# Editing an antibody Fv against a pyridoxamine 5'-phosphate oxidase putative domain-containing protein

The target is a pyridoxamine 5'-phosphate oxidase putative domain-containing protein, possibly just one domain of it: MDERQGSGPEHRAGPTERAHRTRPAEQDHRTRLTEQECREVLARTPAARLAVTRRGLPRIELVGLVHFDGEPVALLPEDSPVARALSEVISPRRLVALQTDDLTDSRREVHSVTAVARPRWIVGFDDVRECRRIAEARGLDVRSDTWFLAMTHPVLAGRRVSLRSVGQVPQDHARR

The starting Fv, numbered sequentially along each chain: VH: QVQLQESGAEVMKPGASVKISCKATGYTFTSAYIEWMKQRPGGGLEYIGEIDPEDGNTYYNEKFKGKATFTADTSSNTAYMQLSSLTSEDSAVYYCARWGIGLKYWGQGTTLTVSS VL: DIELTQSPATLSVTPGDSVSLSCRASQSIENTLHWYQQKSHEPPRLLIKYASTLQSGIPSRFSGSGSGTDFTLSINSVETEDFGMYFCGQTASDVLTFGGGTKLEIK

Co-folded model of the target and the binder:
Amino acid sequence: MDERQGSGPEHRAGPTERAHRTRPAEQDHRTRLTEQECREVLARTPAARLAVTRRGLPRIELVGLVHFDGEPVALLPEDSPVARALSEVISPRRLVALQTDDLTDSRREVHSVTAVARPRWIVGFDDVRECRRIAEARGLDVRSDTWFLAMTHPVLAGRRVSLRSVGQVPQDHARR
Amino acid sequence: QVQLQESGAEVMKPGASVKISCKATGYTFTSAYIEWMKQRPGGGLEYIGEIDPEDGNTYYNEKFKGKATFTADTSSNTAYMQLSSLTSEDSAVYYCARWGIGLKYWGQGTTLTVSS
Amino acid sequence: DIELTQSPATLSVTPGDSVSLSCRASQSIENTLHWYQQKSHEPPRLLIKYASTLQSGIPSRFSGSGSGTDFTLSINSVETEDFGMYFCGQTASDVLTFGGGTKLEIK
Repeated sequence: MDERQGSGPEHRAGPTERAHRTRPAEQDHRTRLTEQECREVLARTPAARLAVTRRGLPRIELVGLVHFDGEPVALLPEDSPVARALSEVISPRRLVALQTDDLTDSRREVHSVTAVARPRWIVGFDDVRECRRIAEARGLDVRSDTWFLAMTHPVLAGRRVSLRSVGQVPQDHARR
Repeated sequence: QVQLQESGAEVMKPGASVKISCKATGYTFTSAYIEWMKQRPGGGLEYIGEIDPEDGNTYYNEKFKGKATFTADTSSNTAYMQLSSLTSEDSAVYYCARWGIGLKYWGQGTTLTVSS
Repeated sequence: DIELTQSPATLSVTPGDSVSLSCRASQSIENTLHWYQQKSHEPPRLLIKYASTLQSGIPSRFSGSGSGTDFTLSINSVETEDFGMYFCGQTASDVLTFGGGTKLEIK
């Protein structure tokens, strides 16, 4: 589809356009990742932070990340405090949050994706073996005490975060 | 090699307090919870509660609130359980275990005998 | 608290027999049920985790099955070192609970 040229300077827009703060809405649109973009970030990033709440206390752990059967899958050591929290299956509707960040090829922005999902331990022999193979093929260190946690039916949200003030190096300074 | 070494057997009088230690080696002490269990002669295991050595947060089974108090010393990689106001009902073997799915690593047990 | 009920309380068998031990939970714990062996004056030894996953170093004659509320530990061809106490335990809730145990003894 061709982009429209000439939807340029809006006339002193009707009250509706000013009331909706068109610029903030456009900025939100440009900074948001689509669902497909979110899935792509999750698929290519090797690590994430997994957040759970236990007894009203939040816990965050850095975890390895792979994909299996169309869902994000976290790698956890069996002894982690997060694994302790996640062993509680009495509330099967418990939600957890997983967030990963990917520095773009331009190094000018980070694509940040959050997945909120119901967690499920992968315990079937064939599924575990395949998850292990996928993780090893991606270069992750998979140990005998590693368990795989699927993020089922994830709700995805993603944003572009600018790094312009941090990631830029003046050209003339770098050549000297 | 993960190991949990508990303190030795104790013989105590009613009304006293005792502190049982659980020294951890072979892993990063602050990386996992320490779980505490009680086992009376001829009986099953009872869960007392746990401590997170990283921040000192504790959880107690309601049955043991006021009876048991957990602490952890990260400089010596040792967890402690204090039992207060001892009665004959406190006579048991006490285990510490490191959290892991399935609870693989257990201390050797500390036998407590409370008698007049 | 989730109550775990083990049956039978005692099994008397001859080495070479195959046996099954039962553990029933008072509510669904999905597959968050573990099996332990305990010999006199020793801590529990983990045999099976998550209902059916054999712990490393445990002989393949041990197996576990079940989900929800009903769980079974099976020992195919009991050996003399298998006699002792067997417990189930659950980690599905904040309060860990254990079954009362099944004593496996020589007939």

Every structure and outcome here comes from prediction, not from measurement.

## 1. VH Y33K + VL I29R

We began in the first CDR of each chain. VH Tyr33 hydrogen-bonded to target Arg59 and lay against Pro81 and Arg84, while VL Ile29 grazed target Val89.

The pair was predicted to weaken binding greatly, leaving no reliable pose. Lysine beside target arginines probably brought repulsion, though either edit could have been responsible.

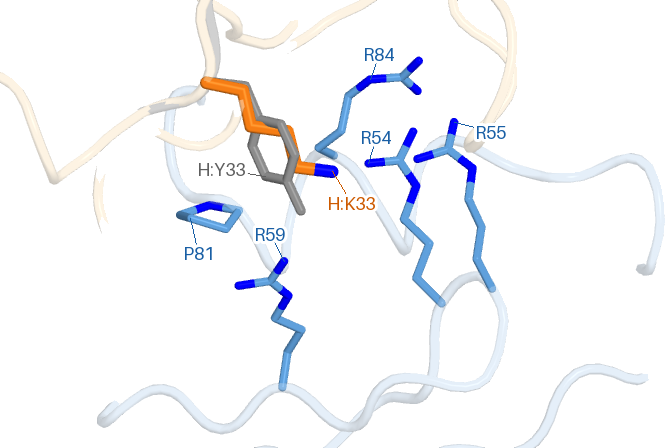
VH Y33K overlaid on the earlier pose, with the old side chain gray, the new one orange, and target residues, including Arg59, Pro81 and Arg84, blue. Each close-up shows one of several predicted models, with close polar atoms joined by dashes; the discussion ignores those that don't recur across predictions.

## 2. VL I29V + T32Y

Both positions lay in CDR-L1, where Ile29 brushed target Val89 and Thr32 lightly touched Ser87 and Val89.

Predicted binding fell sharply, and the complex could not be modelled with confidence. Tyrosine may have crowded the target loop, or valine may have underfilled the CDR's own core.

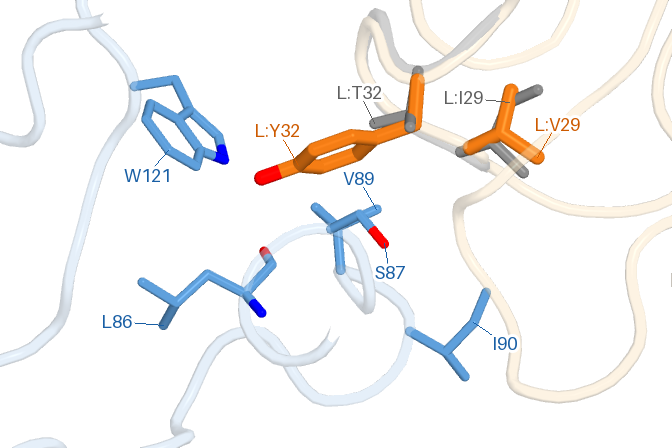
VL I29V + T32Y overlaid on the earlier pose near target Ser87, Val89 and Ile90.

## 3. VH W99E + VL K49R

VH Trp99, in CDR-H3, hydrogen-bonded to the backbone of target Glu78 and covered Asp79, Ala83, Arg84 and Ser87. The framework residue VL Lys49 formed a salt bridge with target Glu78 and rested on Trp147.

This mutant was predicted to weaken binding severely and had no dependable pose. I suspect the trade of a broad ring for an acid beside target acids, but the milder VL edit was never tested alone.

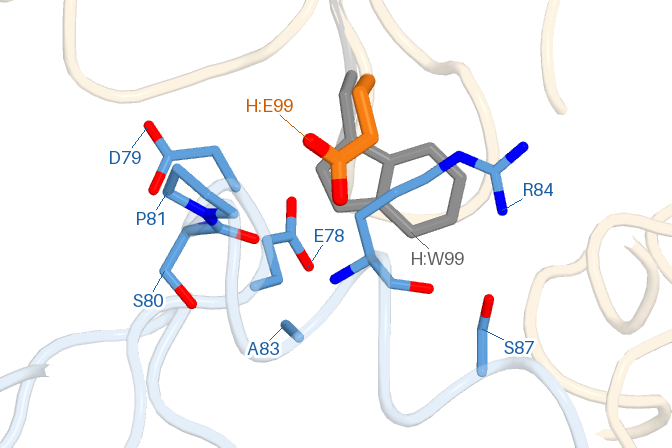
VH W99E overlaid on the earlier pose among target Glu78, Asp79, Ala83, Arg84 and Ser87.

## 4. VH Y33R + VL S28Y

Here we returned to VH Tyr33 and its contacts with target Arg59, Pro81 and Arg84. VL Ser28, in CDR-L1, only skimmed target Ile90.

The result was a large predicted weakening, with the binding geometry left uncertain. Like lysine, arginine replaced a packing ring with positive charge in an already basic patch. That is a plausible cause, although the added VL bulk may also have mattered.

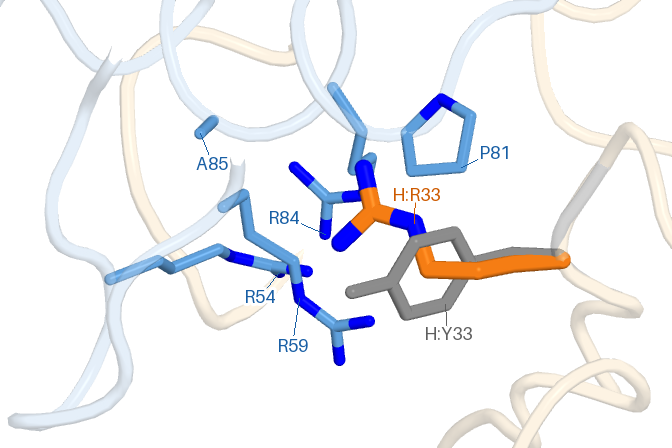
VH Y33R overlaid on the earlier pose near target Arg54, Arg59, Pro81 and Arg84.

## 5. VL T53V

Thr53, in CDR-L2, had no consistent contact with the target.

Valine was predicted to strengthen binding greatly, and this mutant became the working design. The new side chain packed against target Val123. Valine is nearly threonine's shape, with a methyl in place of the hydroxyl, so it probably suited this nonpolar surface without demanding more room.

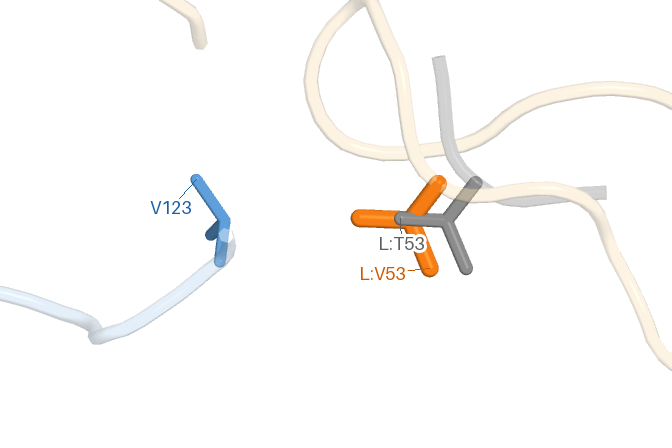
VL T53V beside target Val123.

## 6. VH E35I

Glu35, in CDR-H1, formed a salt bridge with target Arg84.

The edit was predicted to weaken binding, so glutamate stayed. Isoleucine made no lasting target contact. VH Trp99 gained a hydrogen bond to the backbone of target Ser80, but VH Tyr33 lost one to Arg54 and VH Glu50 lost its bridge to Arg55. Removing the acid apparently unsettled the wider network around these arginines.

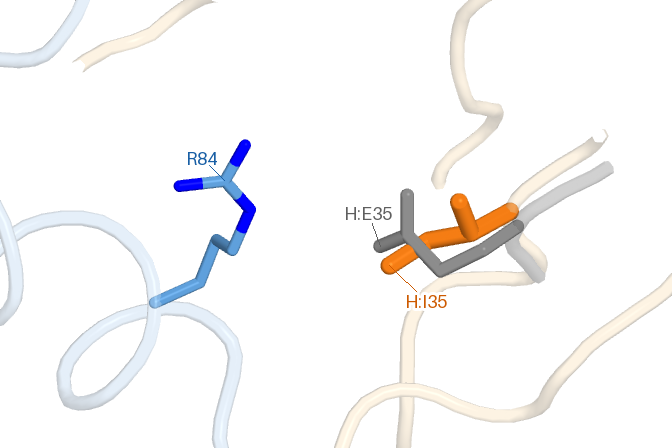
VH E35I near target Arg84.

## 7. VH Y59L + R98L

Tyr59, in CDR-H2, lay against target Arg55. Arg98, in CDR-H3, packed against target Asp79 and paired with its charge.

The prediction was for much weaker binding, with no trustworthy pose. Leucine offers neither an aromatic face for an arginine nor a charge for an aspartate, and either loss might account for this.

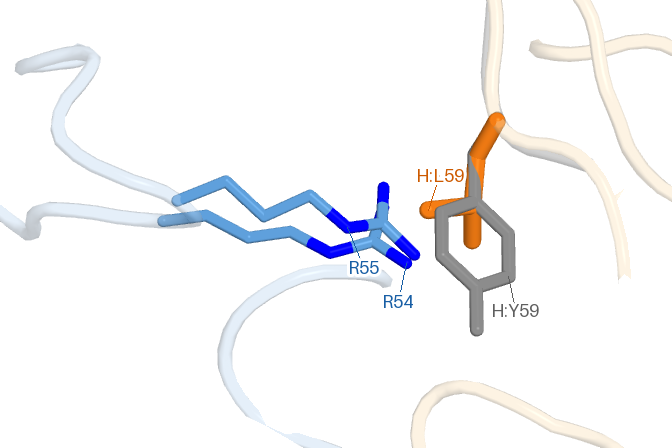
VH Y59L overlaid on the earlier pose near target Arg54 and Arg55.

## 8. VH L103Y + VL E30D

VH Leu103, in CDR-H3, made no regular target contact, while VL Glu30, in CDR-L1, rested on target Val89.

Together they were predicted to weaken binding substantially. The pose shifted, with VH Tyr103 against target Glu78 and VL Asp30 just reaching Arg120. CDR-H3 picked up packing on target Ser87 and Glu88, but CDR-H1 lost contacts with Arg54, Asp79 and Pro81. The larger ring may have pushed the Fv out of register.

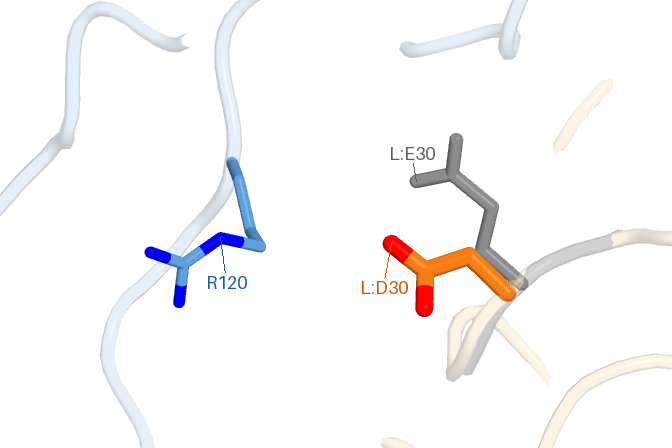
VL E30D near target Arg120, with the old binder overlaid on the new pose.

## 9. VH Y59W

This edit enlarged the CDR-H2 ring lying against target Arg55.

Predicted binding was essentially unchanged, and the working design kept tyrosine. Tryptophan packed on the same arginine, suggesting that either aromatic face served and extra area added little.

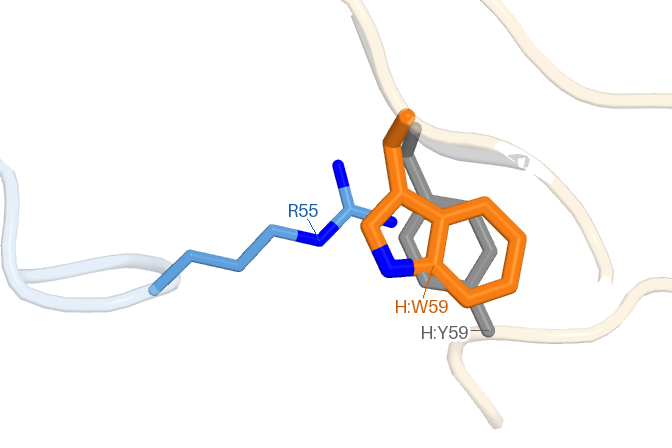
VH Y59W against target Arg55.

## 10. VH A32P + VL N31T

VH Ala32, in CDR-H1, packed against target Asp79. VL Asn31, in CDR-L1, made glancing contact with target Val123.

This combination was predicted to strengthen binding and became the working design. VH Pro32 still met target Asp79, while VL Thr31 had no persistent contact. The contacts do not explain the gain; proline may have stiffened its loop, but neither edit was isolated.

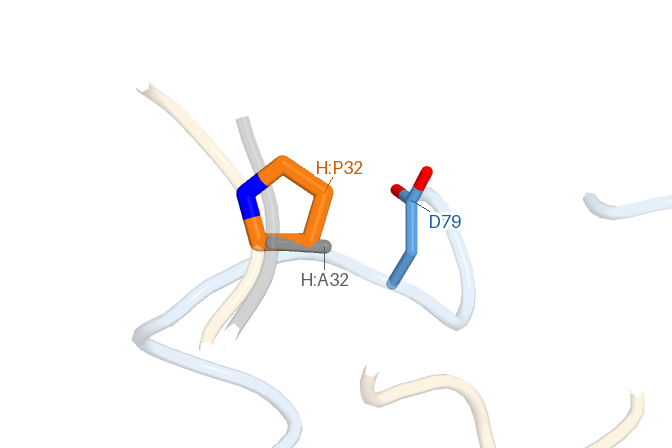
VH A32P beside target Asp79.

## 11. VH N57S

Asn57, in CDR-H2, lightly touched target Leu57.

The edit made little difference to predicted binding and was not kept. Serine touched the leucine just as lightly, and elsewhere VL Ala92 lost its packing on target Ile90. VH position 57 seemed peripheral.

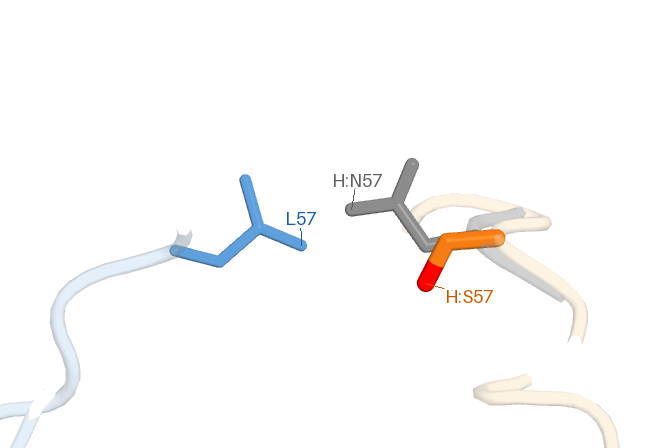
VH N57S near target Leu57.

## 12. VH P32A + VL V53F

One edit reverted VH Pro32, which lay against target Asp79. The other enlarged VL Val53, which by then only brushed target Val123 and Trp147.

The mutant was predicted to weaken binding, so proline and valine remained. VH Ala32 kept the Asp79 contact, and VL Phe53 packed on target Val128 and Trp147. The ring may have fitted poorly despite its added reach, or losing proline may have outweighed any benefit.

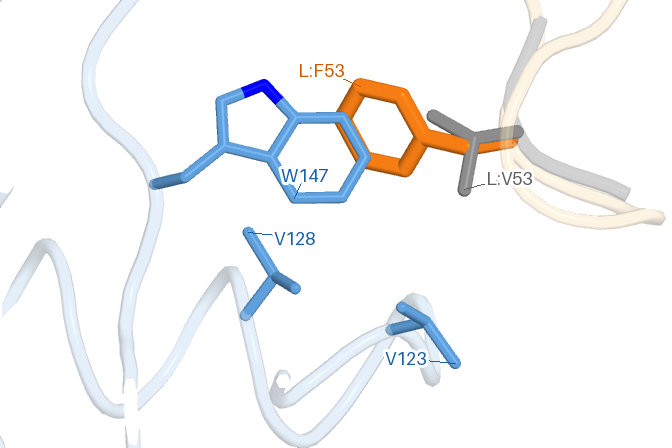
VL V53F near target Val123, Val128 and Trp147.

## 13. VL E30D

This time the edit came alone. In the working design, Glu30 packed on target Val89 and formed salt bridges with Arg93 and Arg120.

Predicted binding stayed about level, and glutamate was retained. The shorter aspartate kept the packing but lost the bridges, and VL Ala92 lost its backbone hydrogen bond and packing with target Ile90. These contacts seemed dispensable here. That points to VH L103Y in mutant 8, although the background differed.

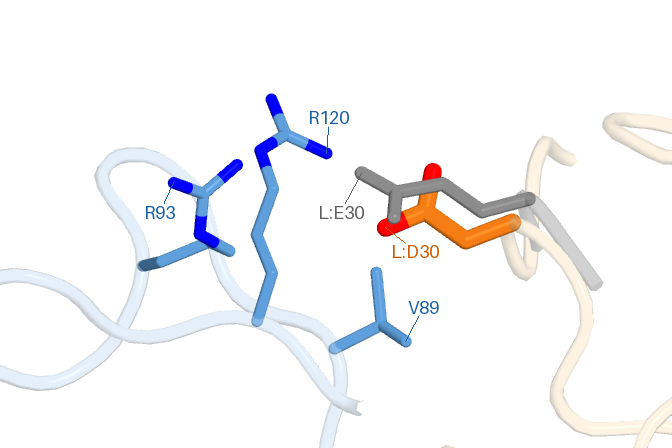
VL E30D near target Val89, Arg93 and Arg120.

## 14. VH Y33T

Tyr33 still hydrogen-bonded to target Arg59 and packed on Pro81 and Arg84.

On its own, threonine was predicted to weaken binding and was set aside. It scarcely reached target Arg84, and VH Trp99 lost its packing on Ala83. Since this replacement was neutral, charge could not be the whole story at this position. Every substitution tried here removed the ring and its long-reaching hydroxyl, which probably mattered in themselves.

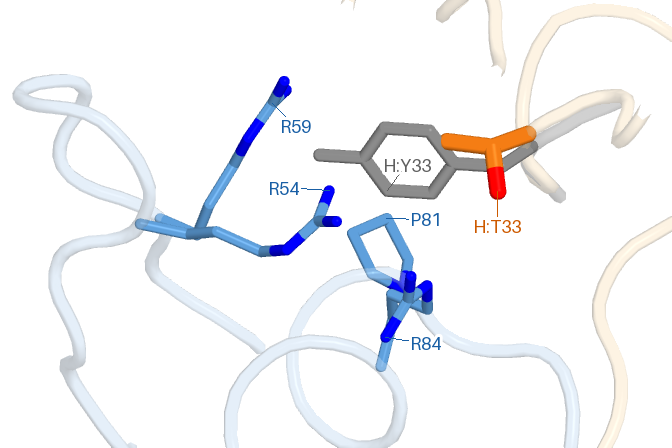
VH Y33T near target Arg54, Arg59, Pro81 and Arg84.

## 15. VL Y50L + L96P

Tyr50, in CDR-L2, hydrogen-bonded to target Trp121 and packed on Trp121, Val123 and Trp147. Leu96, in CDR-L3, grazed target Arg84.

The two edits were predicted to strengthen binding, and both entered the working design. VL Leu50 kept the packing on both tryptophans, and VL Pro96 still grazed Arg84. Salt bridges appeared from VH Lys104 to target Glu78 and from VL Glu30 to Arg118, and VL Thr32 settled against Ser87.

Meanwhile, the bridges from VH Glu50 to target Arg84 and from VL Asp94 to Arg55 disappeared, as did VH Trp99's packing on Ala83. The interface may have settled into a better overall fit, but neither edit can claim sole credit.

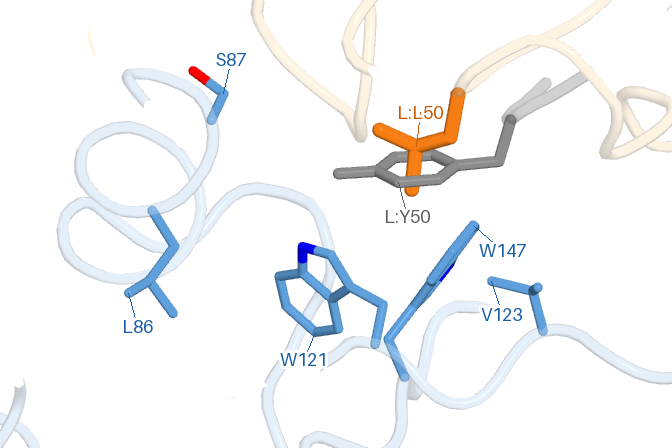
VL Y50L near target Trp121, Val123 and Trp147.

## 16. VH G100S + VL S93F

VH Gly100, in CDR-H3, lightly touched target Glu78 and Asp79. VL Ser93, in CDR-L3, brushed target Glu88 and Ile90.

Predicted binding weakened drastically, no credible pose emerged, and both edits were dropped. Each added bulk beside a residue that hydrogen-bonded to the target through its backbone, so either could have disturbed a close fit.

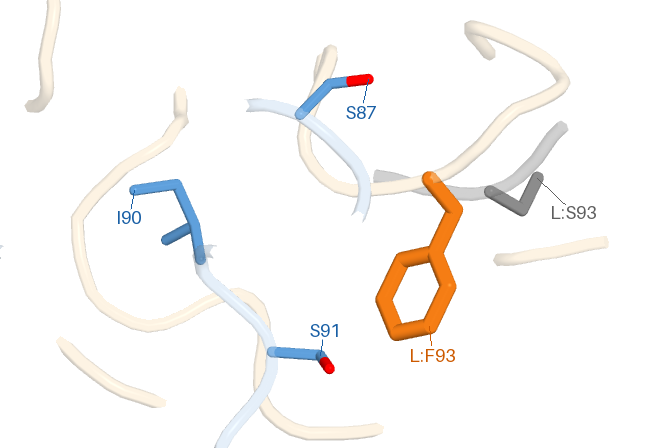
VL S93F overlaid on the earlier pose near target Ser87, Ile90 and Ser91.

## What the predictions favor

The best design was mutant 15, carrying VH A32P and VL N31T + Y50L + T53V + L96P. Its interface was modelled confidently, and it was predicted to bind far more strongly than the starting Fv.

Its sequence: VH: QVQLQESGAEVMKPGASVKISCKATGYTFTSPYIEWMKQRPGGGLEYIGEIDPEDGNTYYNEKFKGKATFTADTSSNTAYMQLSSLTSEDSAVYYCARWGIGLKYWGQGTTLTVSS VL: DIELTQSPATLSVTPGDSVSLSCRASQSIETTLHWYQQKSHEPPRLLIKLASVLQSGIPSRFSGSGSGTDFTLSINSVETEDFGMYFCGQTASDVPTFGGGTKLEIK

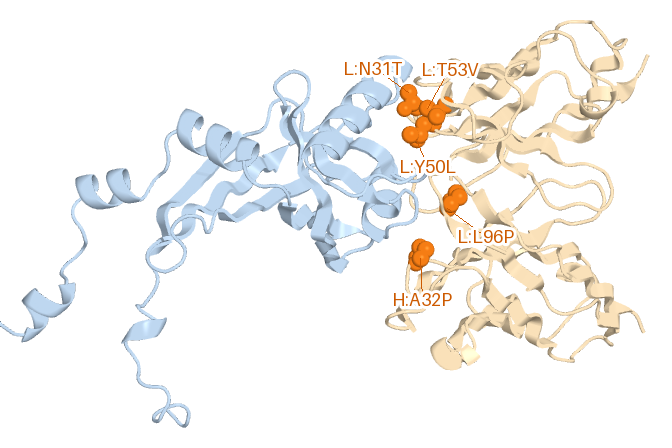
The final complex, with the target pale blue, the binder pale orange and side chains that differ from the start as orange spheres.

For the target's basic patch of Arg54, Arg55, Arg59 and Arg84, the predictions favored acids and aromatic rings. VH Glu35, Glu50 and Asp52 supplied the charge, with tyrosine at VH 33 and either tyrosine or tryptophan at VH 59. Target Glu78 and Asp79 were met by opposite charges from VH Arg98, VH Lys104 and VL Lys49, while VH Trp99 spread across Asp79, Arg84 and Ser87.

On target Trp121, Val123 and Trp147, the favored design placed moderately sized nonpolar side chains: VH Ile101, VL Leu50 and VL Val53. The valine gave the clearest gain from a single edit. Backbone hydrogen bonds completed the fit, from VH Ile101 to target Glu78 and from VL Thr91 and Ala92 to the Ser87–Ile90 stretch.

The predictions argued against removing VH Glu35 or Tyr33. More tentatively, because these edits came in pairs, they discouraged positive charge at VH 33, loss of VH Arg98 or Trp99, and extra bulk at VH 100 and 103 or VL 28, 32, 53 and 93.